# Side-chain changes in a minibinder against tryptophan synthase

The target was tryptophan synthase from Mesangiospermae.

Target sequence: MCGPNNWGWAFNFQVAFIPYITAGDPDLATTARALKLLDHWGADIIELGLPYSDPFADGPVIQVVPQLSCPIAIFSYYNPISMHKMDWFMSALKDCGVQGLIVPDLPLEESASLRKEATRKNVDLVQLTTPTTEKHRMKAIAEASEGFVYLVSSVGVTGARPSVNPQVQLLLEEIKEVTAKPVAVGFGISKPEHVRQLSLWGADGVIVGSAIVKLLGEANSTEEGLKRVESFMSSLREALP

Starting binder sequence: IKEPPGLTFHDKREFSFNKLLWDDMKLEVASLEARGADPGEIQAAKEQAEEYRQELLEHLEDVEKRQQ

In silico complex, binder last:
């Protein structure tokens, strides 16, 4: 029997809610407050984008991260990571209480050294797959992914279709045939109906990013933005039974 | 299609996801062609690749409008 991994109980109950925000967008003070809000609201995981910054140098945000009760995944690109010694970078993440790392521009075939350093510091390196990833490659990605599998799928459809693309249902079934790891679905989730459909189709988590970033960026004040984000996240959660 | 310079981190994240979807579909089309798959299957894959391409272009169009 496996005990809780780095993600605690995020995937052991209902569909996990995984909000994404970008550090410093619109500003660092808002980011710090949004992290606390989302944690208090009950996010199961928070995904935090770190634009080209040293984790220790990003003061107000990184000081808040160890105070949070929910697991944190850092979203970053490979080049900023590789500009530091990888073992130092992973130690910094671990010391701040970060549980995982998502590096979308690092393909599986080039990830071995980063994965080795992440494993040494008990930071999960999460891998990404798409609906069209060839099945043997998808299995390799799922096997290598730590914690959960990040499924990048265009959930919102353009044109005449009012609901999520039913190909996502088939893909979730295929992924679950090759791995027991949780599958979190992202990209384009903006409506309660998206969450309801993904839940019915067996998604283990939903990743909500652009809608939140937009609410924070368009608000007239930090307080307004935070209220809109909380209301929006609550509306998504109400879609679940 | 190349990532434009000067994207915000969020716009870059969305570009990366759209690009990943399109690139993976292009690889699938090439694989189907190389294996001599059913022509209907190849055509359906090409149509899906074009849909992802259009979604990427729409993202870039939206970014451009916001940056004017």
């Amino acid at each position: 029997m496996c005990g809780p991994n780095n993600w605690g109980w995020a995937f052991n109950f209902q569909v996990a809610f995984i909000p994404y925000i970008t550090a410093g967008d619109p500003d660092l003070a808002t980011t710090a407050r949004a992290l606390k809000l989302l944690d208090h609201w009950g996010a199961d995981i928070i995904e935090l984008g770190l634009p080209y910054s040293d984790p220790f140098a990003d003061g107000p945000v990184i000081q808040v991260v160890p105070q949070l009760s929910c697991p944190i995944a850092i979203f970053s690109y490979y080049n900023p990571i590789s500009m530091h010694k990888m073992d130092w970078f992973m130690s910094a993440l671990k010391d701040c209480g970060v549980q995982g790392l998502i590096v979308p521009d690092l393909p599986l075939e080039e990830s071995a050294s980063l994965r080795k350093e992440a494993t040494r510091k008990n930071v999960d390196l999460v891998q990404l797959t798409t609906p069209t990833t060839e099945k043997h490659r998808m299995k390799a990605i799922a096997e290598a992914s730590e914690g959960f599998v990040y499924l990048v799928s265009s959930v919102g459809v353009t044109g005449a279709r009012p609901s999520v693309n039913p190909q996502v249902q088939l893909l979730l079934e295929e992924i679950k045939e090759v791995t027991a790891k949780p599958v979190a679905v992202g990209f384009g989730i903006s409506k309660p109906e998206h969450v309801r459909q993904l839940s019915l189709w067996g998604a283990d988590g939903v990743i909500v990013g652009s809608a939140i970033v937009k609410l924070l960026g368009e608000a007239n004040s930090t307080e307004e933005g935070l209220k809109r984000v909380e209301s929006f996240m609550s509306s998504l959660r109400e879609a679940l039974p | 299609i190349k990532e434009p310079p000067g994207l915000t981190f969020h716009d870059k994240r969305e570009f990366s996801f759209n690009k990943l979807l399109w690139d993976d579909m292009k690889l699938e089309v090439a694989s189907l062609e190389a294996r001599g798959a059913d022509p209907g299957e190849i055509q359906a894959a090409k149509e899906q690749a074009e849909e992802y391409r259009q979604e990427l272009l729409e993202h870039l169009e939206d970014v451009e409008k916001r940056q004017q």

All structures and binding changes described here were computed predictions, and none was measured at the bench.

## The first helix, from Phe9 to Glu28

Round 1 introduced F17Y into the binder's first helix, and the predicted effect was negative. Phe17 had rested against target Phe75, Tyr150, Val152 and Phe187. Tyrosine kept those neighbors, reached target Leu128 and hydrogen-bonded to Tyr150, but binder Ser16 and Asp24 lost their hydrogen bonds to target Tyr77 and Thr133, respectively. Accommodating a hydroxyl in this largely nonpolar site may have cost more than its new bond returned.

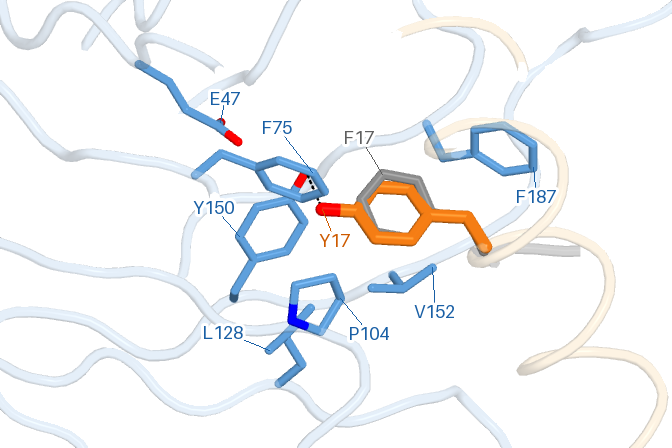
F17Y among target Phe75, Tyr150, Val152 and Phe187, with the old side chain in gray, the new one in orange and target residues in blue. Throughout, dashed lines are the polar contacts of just the one model drawn; the text follows the consensus of the predictions, so the two can differ.

In round 2, F9I gave a poorer predicted binder. Binder Phe9 had lain against target Thr22, Gly49, Leu50, Pro51, Phe75 and Tyr77, and isoleucine retained all of these except Phe75. Hydrophobic character alone was apparently insufficient, perhaps because the shorter, branched side chain could not span the site as the ring did.

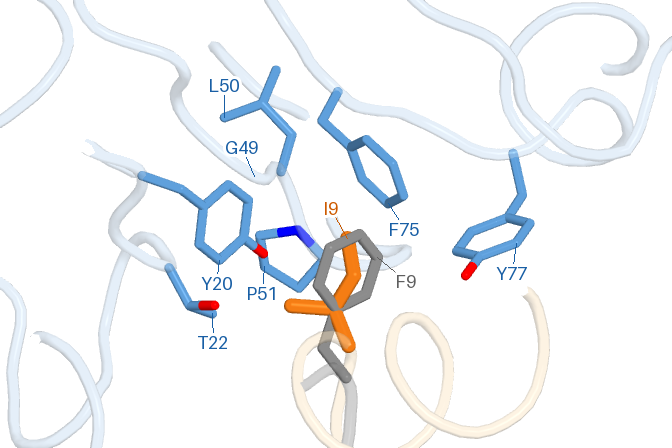
F9I beside target Thr22, Leu50, Pro51, Phe75 and Tyr77.

Round 3 tested N18S, which left predicted binding about the same. Binder Asn18 had leaned on target Phe187, whereas serine only grazed it. The amide's contact with that ring therefore seemed to be worth little, and the starting sequence remained the working design.

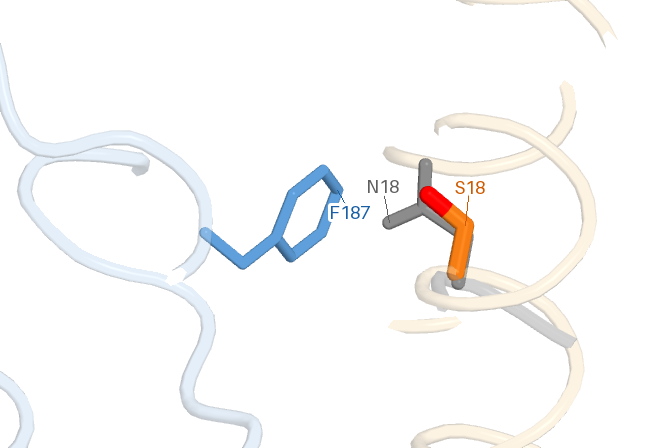
N18S next to target Phe187.

L21F, in round 4, was computed to be roughly neutral and was not kept. Binder Leu21 had touched target Thr130, Val152, Ser154 and Phe187. Phenylalanine exchanged Phe187 for the loop residues Pro131 and Thr132, with a backbone hydrogen bond to the latter. Elsewhere, binder Asp24 gained a salt bridge to target Arg137, while the hydrogen bonds to target Ser210 and from binder Ser16 to target Tyr77 disappeared. These gains and losses plausibly cancelled.

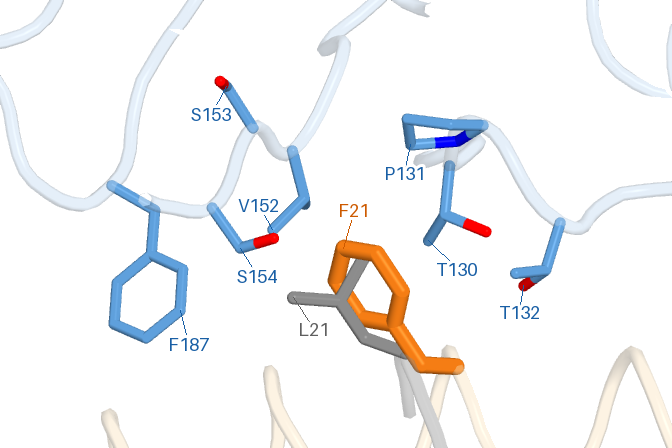
L21F with target Thr130, Pro131, Thr132, Val152 and Phe187.

Round 5 combined R13Y/E28Q, for a predicted loss. Binder Arg13 had laid its side chain along target Tyr20 and Phe75 while forming a salt bridge with Glu47 and a hydrogen bond with Tyr150. Tyrosine preserved the packing and a backbone hydrogen bond to target Tyr77, but gave up both Glu47 and Tyr150. Binder residue 28 stayed at the fringe, near target Thr132. The missing charge pair was the likelier cause, although the mutations were not separated.

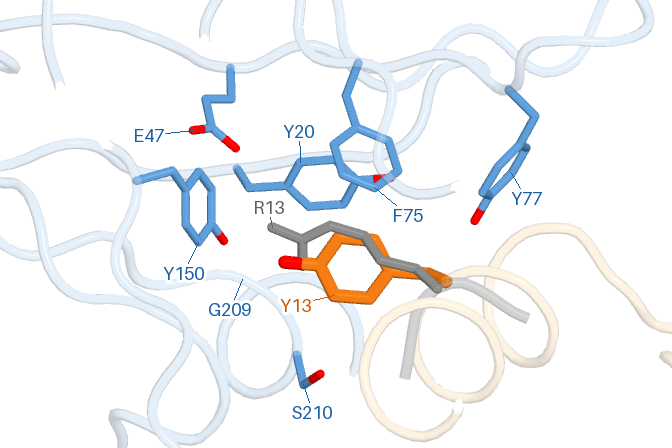
R13Y near target Tyr20, Glu47, Phe75 and Tyr150.

## Around target Phe187, Glu47 and Tyr77

Round 6 brought N18Y, and the result was a better predicted binder that became the working design. Like the asparagine before it, binder Tyr18 lay against target Phe187, so no new partner accounted for the difference. A reasonable inference is that a ring offered Phe187 a broader nonpolar surface than either asparagine or serine could.

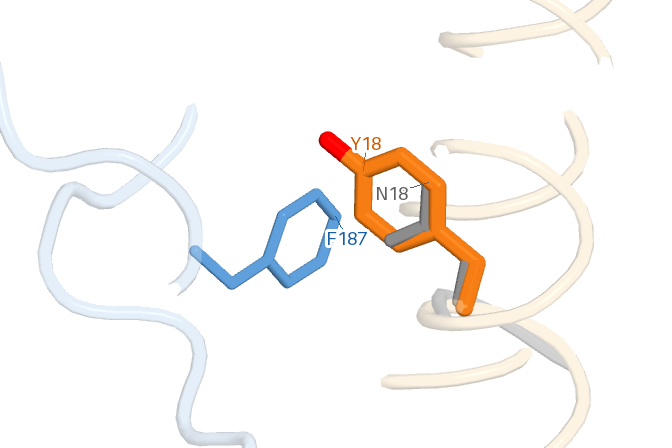
N18Y alongside target Phe187.

For R13M/L20H in round 7, the predicted effect was strongly negative. Binder Met13 still touched target Phe75 and kept the backbone bond to Tyr77, but lost Tyr20, Glu47 and Tyr150. At binder position 20, histidine traded leucine's packing against target Thr130 and Val152 for a hydrogen bond to Thr132. Binder Lys12 and Ser16 also lost interactions with target Tyr77. Removing a paired charge while making a nonpolar contact polar could have hurt at both sites, in unknown proportions.

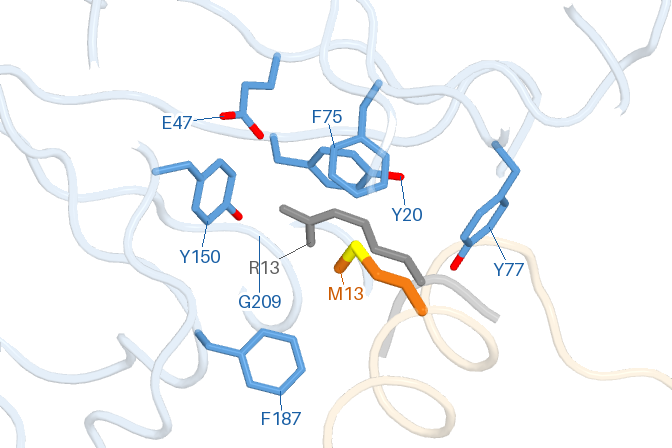
R13M with target Tyr20, Glu47, Phe75, Tyr77 and Tyr150.

Round 8, H10K/K12F, produced a large predicted loss, and the binder shifted on the target. Binder His10 had sat against target Ser210 and Val213; lysine left Ser210 and formed a salt bridge with target Asp25. Binder Phe12 lacked the backbone bond that Lys12 had made to target Tyr77 and spread onto Gly49, Leu50 and Phe75, the very residues that binder Phe9 lost. The two phenylalanines appeared to compete for one site, though either mutation could have contributed to the shift.

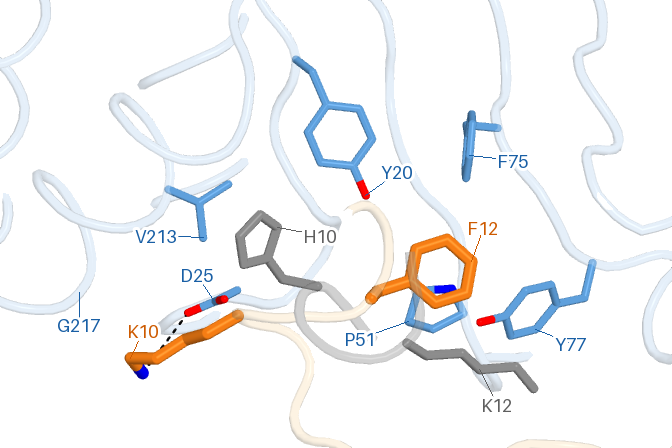
H10K/K12F amid target Asp25, Pro51, Phe75, Tyr77 and Val213.

## The middle of the first helix and the Phe9 site

In round 9, L21Q was computed to be unfavorable. Glutamine stayed against target Thr130 and picked up Pro131 and a backbone hydrogen bond to Thr132, but surrendered leucine's contacts with Val152 and Phe187. Binder Leu20 came away from target Val152 as well. Since the tolerated phenylalanine had also left Phe187 but kept Val152, nonpolar cover for Val152 may have been what mattered.

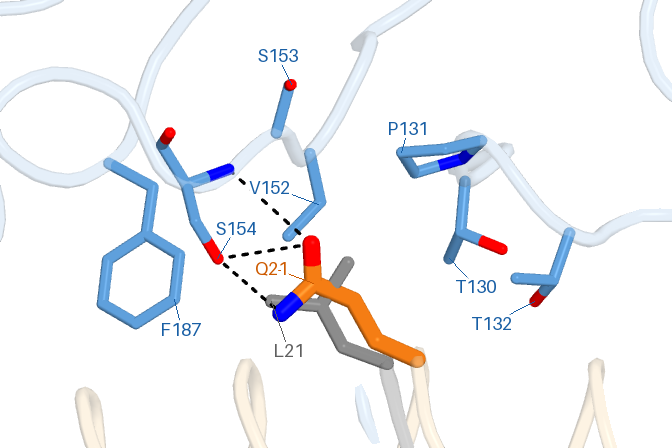
L21Q beside target Thr130, Pro131, Thr132, Val152 and Phe187.

Round 10 paired F9L/L21Y and yielded a much poorer predicted binder. Binder Leu9 reached neither target Phe75 nor Tyr77, the aromatic partners of Phe9. Binder Tyr21 left target Phe187 but retained Thr130 and Val152 and hydrogen-bonded to the backbone from Val152 to Ser154; binder Leu20 again lost Val152. The earlier isoleucine result made position 9 a likely contributor, without clearing the tyrosine. The added hydrogen bonds did not rescue the pair.

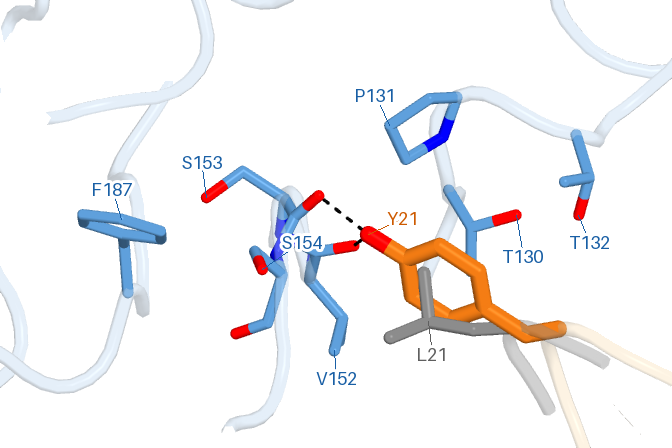
L21Y with target Thr130, Thr132, Val152, Ser153 and Ser154.

S16T/L20M followed in round 11, with a positive predicted effect, and both mutations entered the working design. Binder Thr16 preserved serine's hydrogen bond to target Tyr77 and its contact with Pro104, while also nestling against Tyr77. Binder Met20 kept leucine's partners, target Thr130 and Val152, and extended to Pro104. An extra methyl group and a longer, flexible chain seemed to fill space without sacrificing existing interactions, but neither could be credited alone.

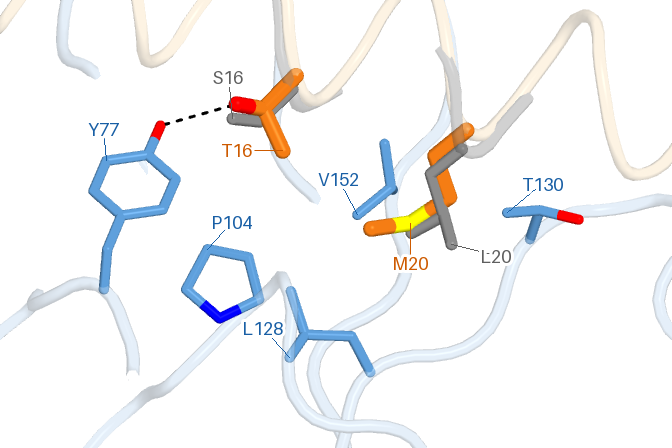
S16T/L20M among target Tyr77, Pro104, Thr130 and Val152.

Round 12 tried F9E, a predicted loss. Glutamate held on to target Thr22, Pro51 and Tyr77 but lost Gly49, Leu50 and Phe75. Like isoleucine and leucine, it covered less of the site than phenylalanine, and its carboxylate probably also paid a price for shedding water in nonpolar surroundings.

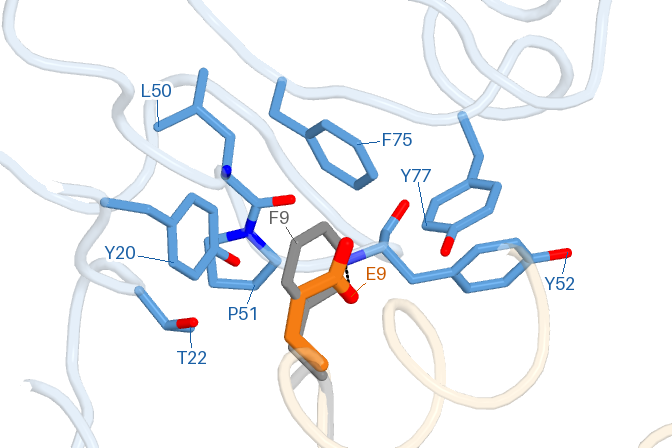
F9E near target Thr22, Leu50, Pro51, Phe75 and Tyr77.

## The surfaces at target Phe187 and Pro104

With Y18F/D62G in round 13, predicted binding was essentially unchanged, and the working design kept Tyr18 and Asp62. Binder Phe18 met target Phe187 as tyrosine had. On the second helix, Asp62 had only brushed target Thr158, and glycine made no lasting contact. Unless the mutations offset each other, the ring at position 18 mattered more than its hydroxyl.

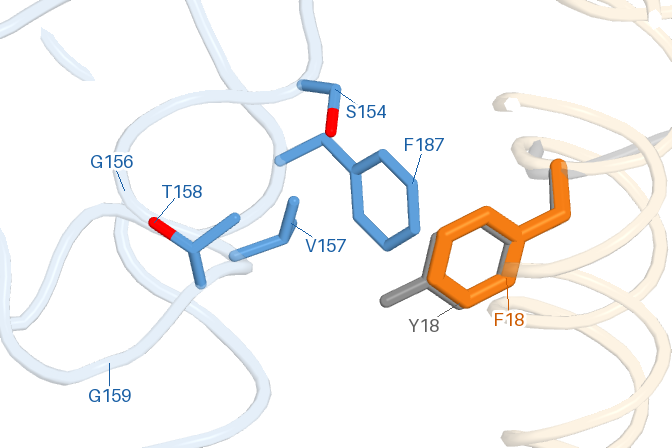
Y18F beside target Phe187, Ser154 and Val157.

Round 14 made T16F/M20V, which was computed to be strongly unfavorable. Binder Phe16 touched target Tyr77, Pro104 and Asp105 but had no hydroxyl to bond with Tyr77. Binder Val20 lost target Pro104 and Val152 and scarcely reached Thr130. The hydrogen bonds from binder Lys12 to target Tyr77 and from binder Asp24 to target Thr133 also went. Adding bulk on one helical turn while removing reach on the next probably spoiled the fit.

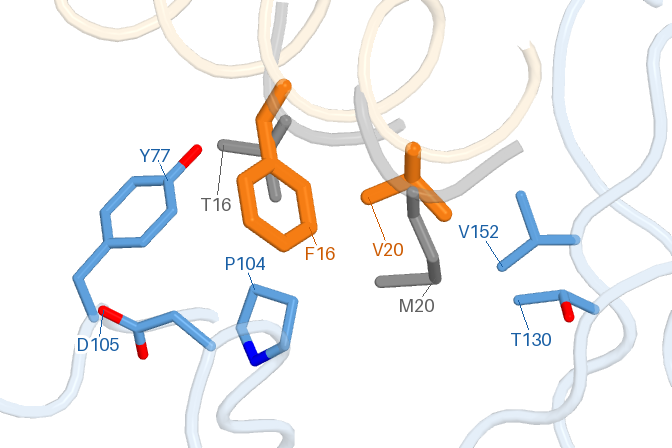
T16F/M20V with target Tyr77, Pro104, Asp105, Thr130 and Val152.

## The two ends of the first helix

In round 15, M25A/E28R gave a predicted gain and was carried forward. Binder Ala25 stayed against target Thr132, as methionine had, and added a backbone hydrogen bond to it. Binder Arg28 settled onto the same threonine, which glutamate had only skimmed, and binder Ser31 gained a hydrogen bond to target Glu134. A smaller residue may have let this loop approach, and replacing a negative charge near Glu134 may have helped, although no salt bridge appeared. The two effects were not isolated.

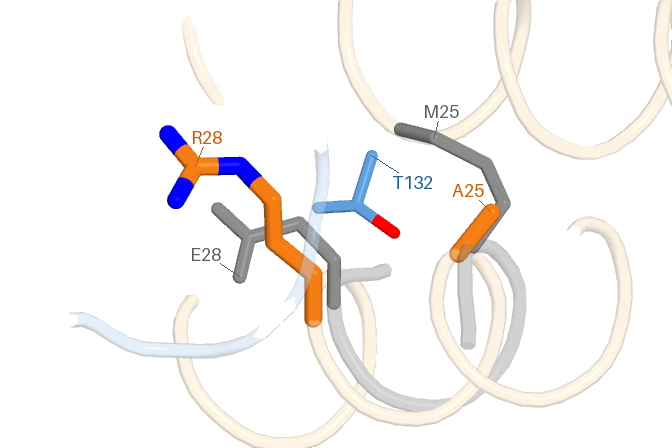
M25A/E28R next to target Thr132.

Round 16 tested F9E/E14Y, and the predicted effect was negative. Of phenylalanine's partners, binder Glu9 retained only target Thr22 and Pro51. Binder Tyr14 preserved glutamate's contact with target Phe187 and hydrogen bond to Ser210, while binder Thr16 and Glu55 lost their bonds to target Tyr77 and Ser154, respectively. F9E had been unfavorable alone and could explain the result, leaving the value of E14Y unresolved.

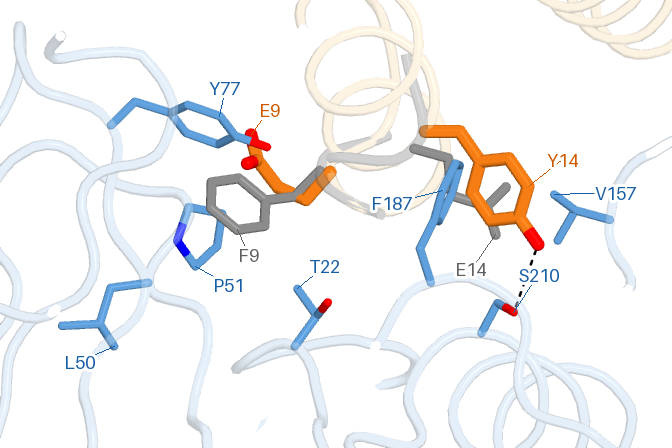
F9E/E14Y with target Thr22, Pro51, Tyr77, Phe187 and Ser210.

## The interface as a whole

The best design was the working design from round 15. It carried S16T/N18Y/L20M/M25A/E28R and was a far better predicted binder than the start, with a confidently modelled interface.

Final binder sequence: IKEPPGLTFHDKREFTFYKMLWDDAKLRVASLEARGADPGEIQAAKEQAEEYRQELLEHLEDVEKRQQ

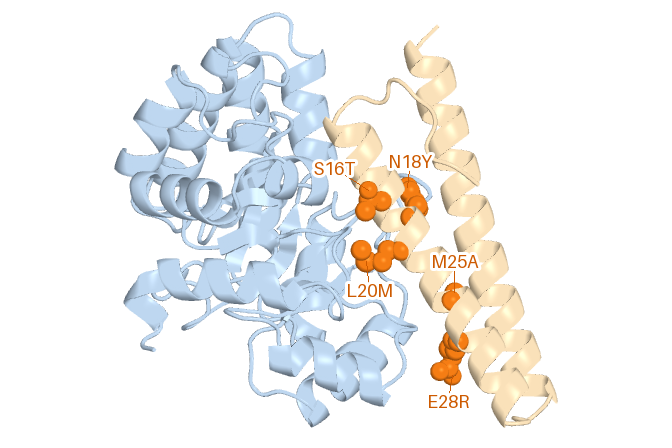
The whole final complex, with the target in pale blue, the binder in pale orange and the side chains that differ from the start as orange spheres.

The predictions favored a helix presenting aromatic rings to the target's nonpolar patches: binder Phe9 across target Leu50, Pro51, Phe75 and Tyr77, binder Phe17 beside target Tyr150 and Val152, and tyrosine, or probably phenylalanine, at position 18 against target Phe187. Position 21 suited leucine or phenylalanine over target Val152.

On the less direct evidence of paired mutations, they also favored binder Arg13 opposite target Glu47, a small hydroxyl-bearing residue at 16 for target Tyr77, a long nonpolar chain at 20, and Ala25 with Arg28 at the target's Thr132 loop. Binder Glu14, Asp24, Ser31 and Glu55 supplied hydrogen bonds whose individual worth was untested.

The predictions argued against smaller or charged residues at binder position 9, a hydroxyl on the ring at 17 and glutamine at 21, and against combinations that removed Arg13 or put a bulky ring at 12 or 16. New hydrogen bonds and salt bridges seldom made up for lost nonpolar packing, and the predicted gains came when the mutated positions kept their existing partners.